The target is a biofilm development regulator YmgB/AriR family protein from Pantoea piersonii.

Target sequence: MSDKSSEMLLCTLKEKALSDEAAVRYLTIGMIVCELIRAEKPVSRKSICCKLLKRLEQTQDKEEERIYYRLFRMLFGRQ

Starting antibody Fv, numbered sequentially along each chain: VH: EVKLVESGGGLVQPGGSLSLSCAASGFASDDPAETWVRQPPGKALEWLALIQSEENGLTTEYSASVKGRFTISRDNSQSILYLQMNALRAEDSATYYCTRNLGDLFFLLYWGQGTTLTVSS VL: DIQMTQSPASLSVSVGETVTITCRATKNINNLLAWYQQKQGRSPQLLVYAASILRDGVPSRFSGSGSGTQFSLRINSLQSEDFGNYYCQHAYDPRITFGGGTKLEIK

All structures and binding outcomes here are predictions from a modeled interface, not measurements.

## Round 1

The edits are heavy-chain Leu102→Gly + light-chain Leu54→Pro. Leu102, in CDR-H3, rests against target Phe72, while Leu54, in CDR-L2, only grazes target Cys50. With this pair, predicted binding suffers severely.

The variant cannot be placed reliably on the target, and the starting design remains the running best. Glycine removes a hydrophobic side chain and proline restricts the backbone, so either edit could be responsible.

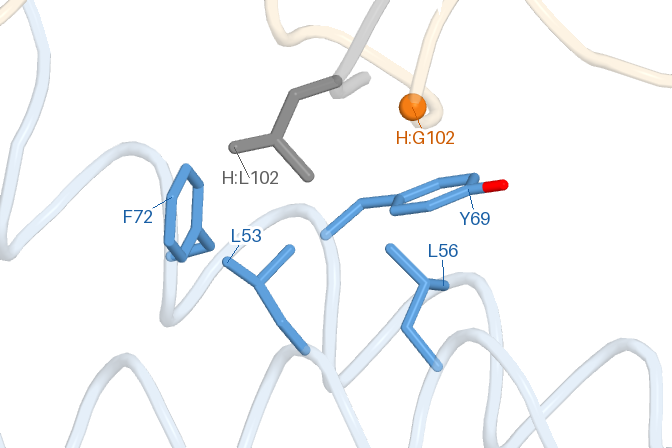
Heavy-chain Leu102→Gly, with the old side chain in gray, the new residue in orange, and target Leu53, Leu56, Tyr69 and Phe72 in blue. The close-ups each come from a single predicted structure, whose polar contacts are dashed; the text goes by what most predictions agree on, which may be fewer bonds.

## Round 2

Heavy-chain Glu55→Leu + Gly103→Asn replaces a CDR-H2 residue that forms a salt bridge with target Arg70 and a CDR-H3 residue that lightly touches target Tyr69. The prediction reads as a probable large loss in affinity.

No dependable binding geometry emerges, and both edits are dropped. Leucine cannot pair with arginine, and asparagine may disturb a loop shape that glycine allows, but the two effects are not separated.

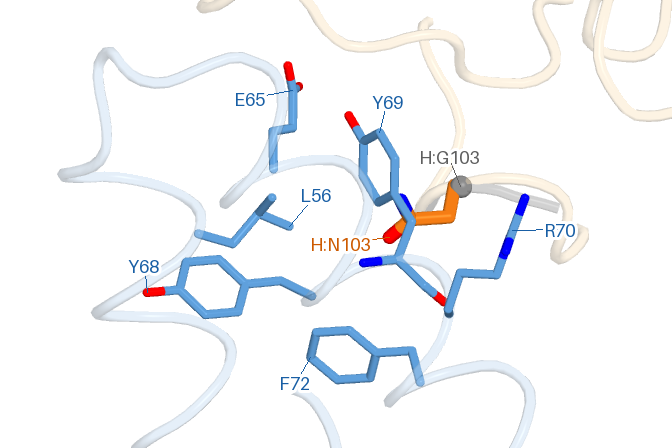
Heavy-chain Gly103→Asn, laid onto the earlier design's pose, near target residues including Tyr69, Arg70 and Phe72.

## Round 3

Light-chain Ser52→Asp changes a CDR-L2 residue in marginal contact with target Lys46. Checked in silico, the edit looks like an upgrade in binding.

Asp52 makes a backbone hydrogen bond to Lys46. Its negative charge probably also suits the nearby lysine, although no salt bridge appears. The edit is carried forward in the new running best.

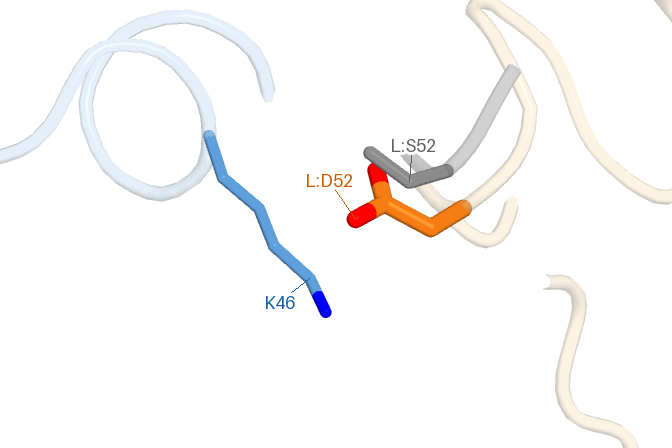
Light-chain Ser52→Asp beside target Lys46.

## Round 4

The edit is light-chain Leu32→Tyr, in CDR-L1, where the leucine lies against target Phe76. Upon this change, the complex is predicted to form about as readily as before.

Tyr32 contacts target Phe76 and Arg78 and hydrogen-bonds to the Phe76 backbone. Light-chain Tyr92 also gains a backbone hydrogen bond to Arg78. These added contacts do not explain the unchanged outcome, and the edit is not kept.

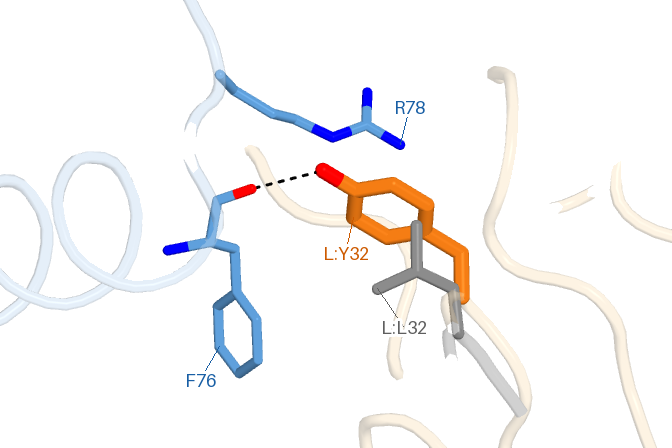
Light-chain Leu32→Tyr with target Phe76 and Arg78.

## Round 5

Heavy-chain Leu102→Phe + Leu105→Phe enlarges two CDR-H3 side chains. Both leucines contact target Phe72, and Leu105 also reaches Phe76 and Arg78. Against the running best, the variant is predicted to bind more weakly.

Phe102 meets target Leu53 and Phe72, and Phe105 meets target Phe72, Arg73 and Phe76. Elsewhere, heavy-chain Ala28 and Pro32 lose their packing against target Glu65 and Tyr69, respectively, and heavy-chain Glu55 loses its salt bridge to target Arg70. The larger rings may fit locally at the cost of displacing the neighboring loops. Both leucines stay.

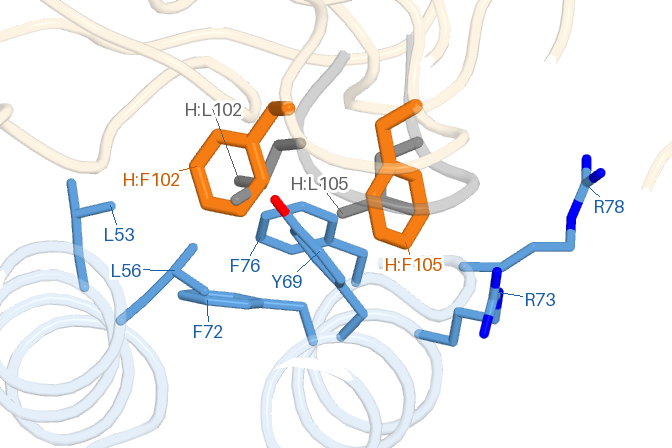
Heavy-chain Leu102→Phe + Leu105→Phe among target residues including Leu53, Phe72, Arg73 and Phe76.

## Round 6

Heavy-chain Gly103→Tyr puts an aromatic ring at the CDR-H3 position that brushes target Tyr69. With this edit, computed binding suffers greatly.

The variant has no trustworthy placement and is set aside. Because the edit stands alone, the loss belongs to position 103. One plausible cause is that the loop relies on the backbone freedom of glycine to position its neighbors.

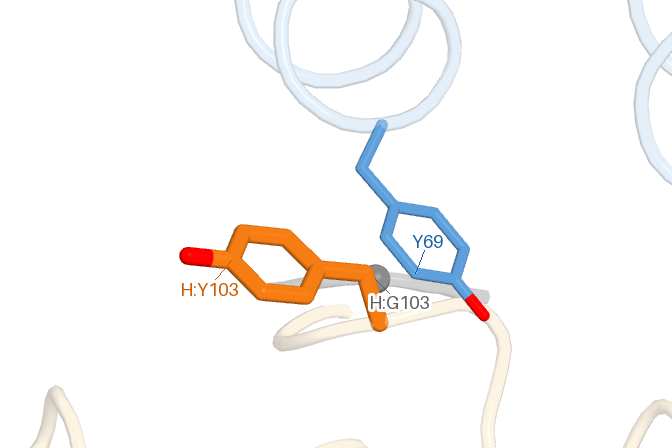
Heavy-chain Gly103→Tyr next to target Tyr69.

## Round 7

Heavy-chain Gly103→Leu places an aliphatic side chain at the same site, on the edge of target Tyr69. The modeled result points to a probable steep drop in affinity.

Again the complex cannot be modeled with confidence, and glycine stays. Similar losses with tyrosine and leucine suggest that giving up glycine matters more than the chemistry of the replacement.

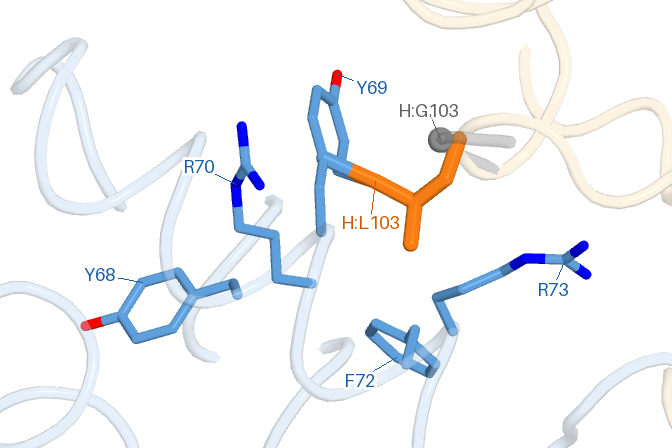
Heavy-chain Gly103→Leu with target Tyr68, Tyr69, Arg70, Phe72 and Arg73.

## Round 8

The edits are heavy-chain Ser29→Arg + Phe106→Asp. Ser29, in CDR-H1, sits against target Glu65 and hydrogen-bonds to it through both backbone and side chain. Phe106, in CDR-H3, leans on target Arg78. Evaluated in silico, the pair looks like a downgrade in binding.

Arg29 only skims target Lys62 and Glu65, and Asp106 holds no lasting contact. Each edit offers a charge opposite to that of the old partner, yet neither yields a salt bridge. The lost hydrogen bonds and packing probably account for the decline, and neither edit is kept.

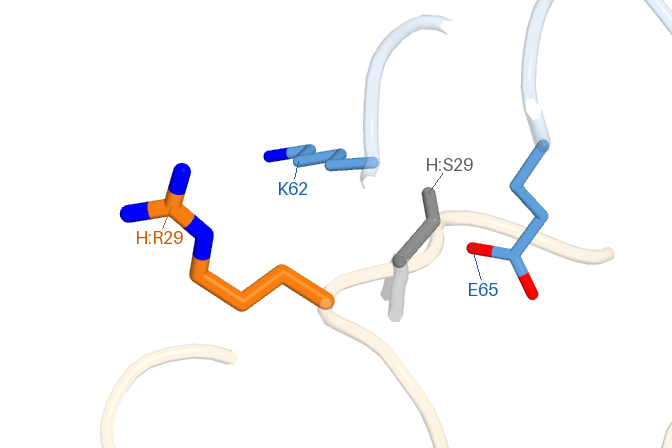
Heavy-chain Ser29→Arg near target Lys62 and Glu65.

## Round 9

Heavy-chain Leu109→Lys changes a CDR-H3 residue that packs against target Leu53. Upon this edit, the complex is expected to form far less readily.

No reliable pose is found, and the edit is discarded. Target Leu53 also contacts light-chain Tyr49, so the lysine probably brings a charge into a hydrophobic patch shared by the two chains.

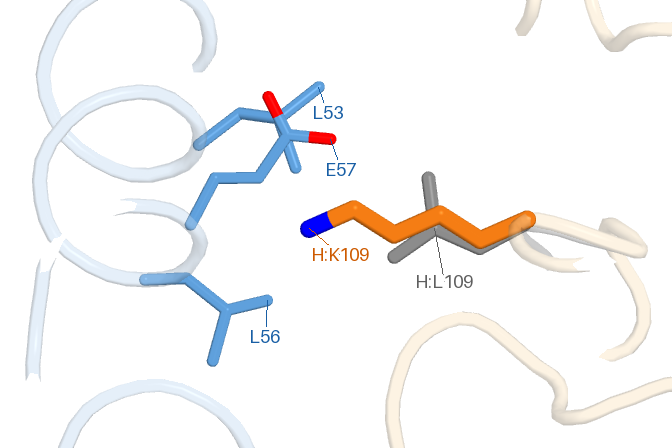
Heavy-chain Leu109→Lys, superimposed on the earlier design's pose, with target Leu53, Leu56 and Glu57.

## Round 10

Light-chain Ala50→Thr + Arg55→Tyr alters two CDR-L2 positions. Ala50 touches target Phe76, and Arg55 forms a salt bridge with target Glu57. Relative to the running best, the variant is predicted to bind much more weakly.

Its position on the target is uncertain, and both edits are dropped. Tyrosine cannot supply the positive charge for the salt bridge, and branched threonine may crowd Phe76. Either or both could drive the loss.

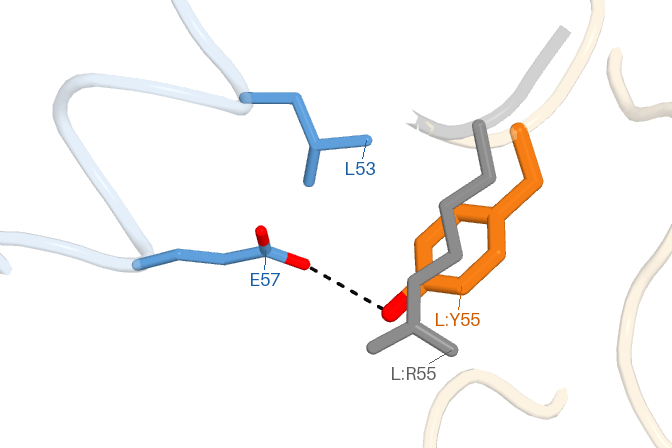
Light-chain Arg55→Tyr with target Leu53 and Glu57.

## Round 11

The edits are heavy-chain Ala33→Pro + light-chain Leu32→Phe. Ala33, in CDR-H1, has no persistent target contact, while Leu32 rests on target Phe76. With this pair, predicted binding improves.

Pro33 also makes no stable contact, and Phe32 spans target Phe76 and Arg78. Heavy-chain Arg100 gains a salt bridge to target Glu65, and light-chain Tyr92 gains a backbone hydrogen bond to Arg78. Heavy-chain Pro32 and Phe106 lose their packing against target Tyr69 and Arg78, respectively.

Proline may act indirectly by stiffening or reshaping CDR-H1. The neutral result for an aromatic ring in round 4 fits that reading but does not isolate it. Both edits join the running best.

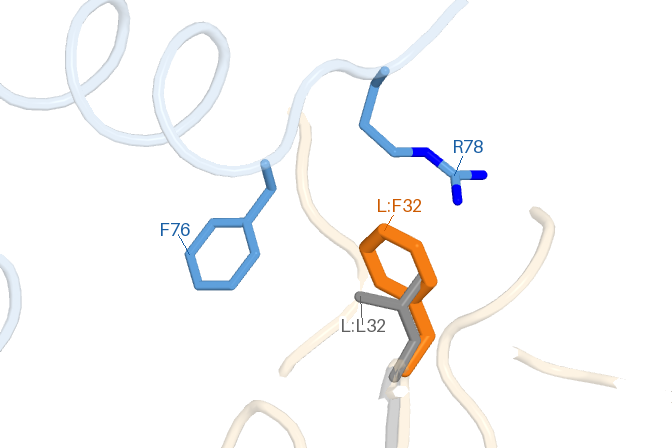
Light-chain Leu32→Phe beside target Phe76 and Arg78.

## Round 12

Light-chain Asn30→Gly + Asn31→Asp changes adjacent CDR-L1 residues. Asn30 has no consistent partner, and Asn31 makes only glancing contact with target Arg45 and Phe76. The prediction reads as a probable gain in affinity.

Asp31 forms a salt bridge with Arg45, while Gly30 remains unengaged. The new charge pair is a plausible reason, although glycine may also help the loop adjust, and their shares are unknown. Both edits are carried forward.

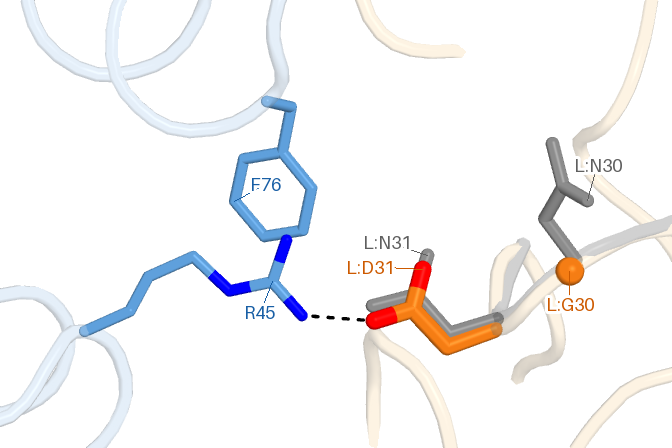
Light-chain Asn30→Gly + Asn31→Asp with target Arg45 and Phe76.

## Round 13

The edits are heavy-chain Pro32→Val + Gln52→Arg, in CDR-H1 and CDR-H2. Neither residue holds a stable target contact in the running best. Checked in silico, the combination looks like a step down in binding.

Val32 packs against target Tyr69, Arg52 finds no partner, and heavy-chain Asp31 gains a salt bridge to target Arg66. However, target Glu65 loses a hydrogen bond from heavy-chain Ser29 and its salt bridge with heavy-chain Arg100, and heavy-chain Ala28 leaves target Gln60. A shift of CDR-H1 may cost more than it gains. The running best is unchanged.

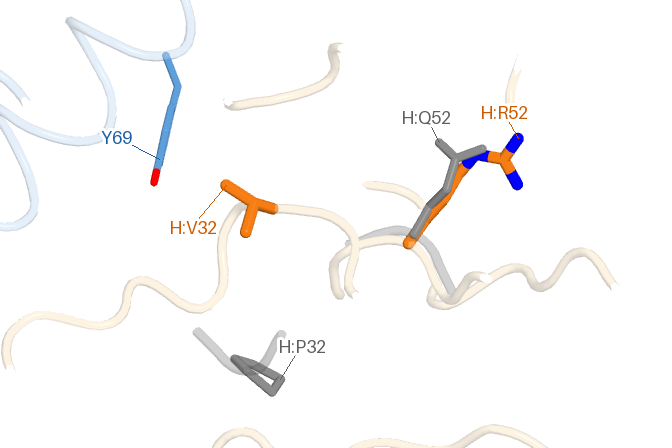
Heavy-chain Pro32→Val + Gln52→Arg with target Tyr69, the old binder laid onto the new pose.

## Round 14

Heavy-chain Leu102→Val + light-chain Asp31→Glu shortens a residue packed against target Phe72 and lengthens one paired with target Arg45. Upon these edits, the complex is predicted to form much less readily.

Both new residues keep those contacts. Elsewhere, heavy-chain Arg100 loses its salt bridge to target Glu65, and light-chain Tyr49 no longer packs against target Cys49. Light-chain Asp52 trades its backbone hydrogen bond to target Lys46 for a salt bridge. Altered side-chain lengths may shift how the antibody sits, but the contacts do not fully explain so large a loss. Neither edit is kept.

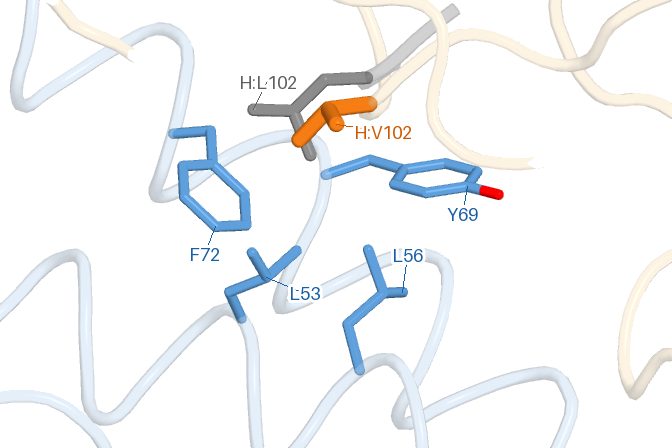
Heavy-chain Leu102→Val with target Leu53, Leu56, Tyr69 and Phe72.

## Round 15

The edits are heavy-chain Gly26→Thr + Leu109→Ile. Gly26, in CDR-H1, grazes target Gln60, and Leu109 lies against target Leu53. Compared with the running best, the variant is expected to bind far more weakly.

Thr26 has no lasting contact, and Ile109 gives up Leu53 for a faint touch on target Leu56. Heavy-chain Asp30 gains packing against target Lys62, but target Glu65 loses the packing of heavy-chain Ala28 and the backbone hydrogen bond from Ser29. Branching close to the backbone may be a poor fit at either site, and both edits are dropped.

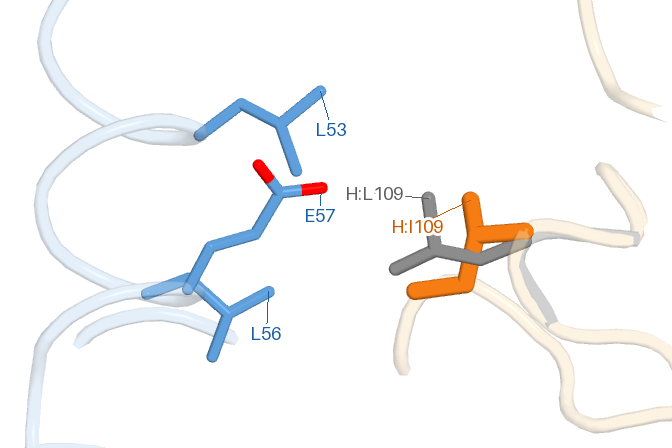
Heavy-chain Leu109→Ile near target Leu53, Leu56 and Glu57.

## Round 16

Heavy-chain Gly103→Trp + light-chain Phe32→Thr replaces the glycine that brushes target Tyr69 and the ring that covers target Phe76 and Arg78. With these edits, modeled binding suffers.

Unlike the earlier replacements, Trp103 finds a defined position, against target Arg66, Tyr69, Arg70 and Arg73, and heavy-chain Leu102 now reaches Tyr69 too. Thr32 keeps only slight contact with Arg78, and light-chain Tyr92 loses its hydrogen bond there. A close approach of like charges between light-chain Asp56 and target Glu57 disappears.

A large residue can therefore fit at position 103, but loop strain, the thinner light-chain contact, or both may outweigh the added packing. The variant is not kept.

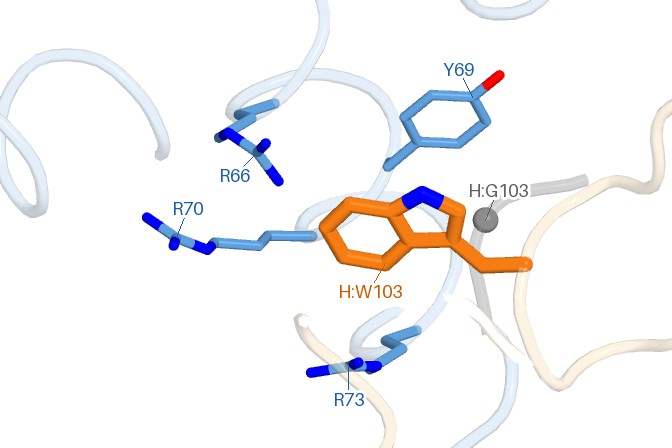
Heavy-chain Gly103→Trp with target Arg66, Tyr69, Arg70 and Arg73.

## Round 17

Light-chain Phe32→Leu restores the starting residue in place of the ring that contacts target Phe76 and Arg78. The prediction indicates probably no real difference in affinity.

Leu32 retains only the Phe76 contact, and heavy-chain Phe107 now also packs against Phe76. The ring appears dispensable in this background, which suggests that heavy-chain Pro33 contributes much of the gain in round 11. The running best keeps Phe32.

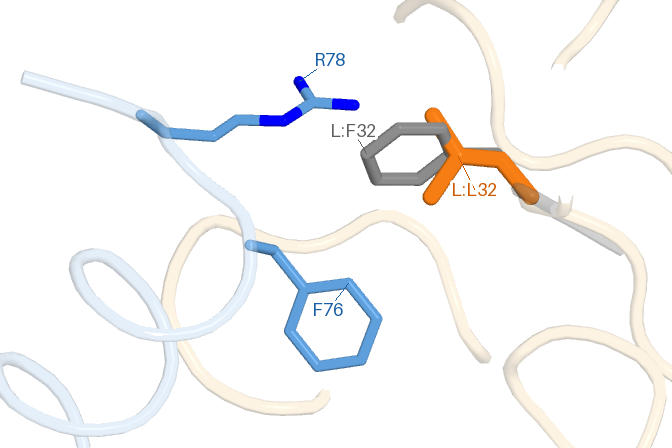
Light-chain Phe32→Leu beside target Phe76 and Arg78.

## Final design

The best design overall comes from round 12 and carries heavy-chain Ala33→Pro with light-chain Asn30→Gly + Asn31→Asp + Leu32→Phe + Ser52→Asp. Its predicted binding is far better than that of the starting design, and its interface is modeled with moderate confidence.

Final sequence: VH: EVKLVESGGGLVQPGGSLSLSCAASGFASDDPPETWVRQPPGKALEWLALIQSEENGLTTEYSASVKGRFTISRDNSQSILYLQMNALRAEDSATYYCTRNLGDLFFLLYWGQGTTLTVSS VL: DIQMTQSPASLSVSVGETVTITCRATKNIGDFLAWYQQKQGRSPQLLVYAADILRDGVPSRFSGSGSGTQFSLRINSLQSEDFGNYYCQHAYDPRITFGGGTKLEIK

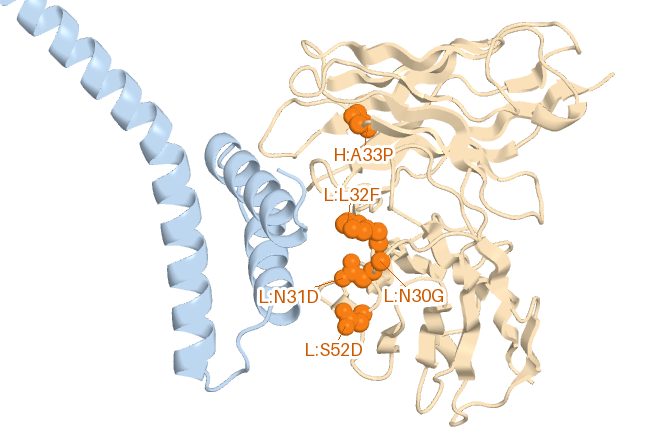
The whole final complex, with the target in pale blue, the binder in pale orange, and side chains that differ from the start as orange spheres.

## What the predictions favor

The predictions favor a closely fitted hydrophobic center on the target's helices. Heavy-chain Leu102, Leu105 and Leu109 cover target Phe72, Phe76 and Leu53, while light-chain Tyr49, Ala50 and Ile53 extend the packing toward target Cys49 and Lys46. Light-chain position 32 accepts leucine, phenylalanine or tyrosine about equally.

Around this center, they favor matched polar partners. Acidic residues suit the target's basic ones: light-chain Asp31 at Arg45, light-chain Asp52 at Lys46, and heavy-chain Glu55 and Asp104 around Arg70 and Arg73. Light-chain Arg55 pairs with target Glu57, and heavy-chain Ala28, Ser29 and Arg100 hold target Glu65, possibly helped by Pro33.

The clearest changes to avoid are replacing heavy-chain Gly103 and putting lysine at heavy-chain position 109. Paired edits also argue, less directly, against resizing or reshaping the contacting CDR-H3 leucines, removing the salt bridges of heavy-chain Glu55 or light-chain Arg55, and disturbing the hydrogen bonds to target Glu65. Added contacts alone do not reliably improve predicted binding, especially when they displace existing ones.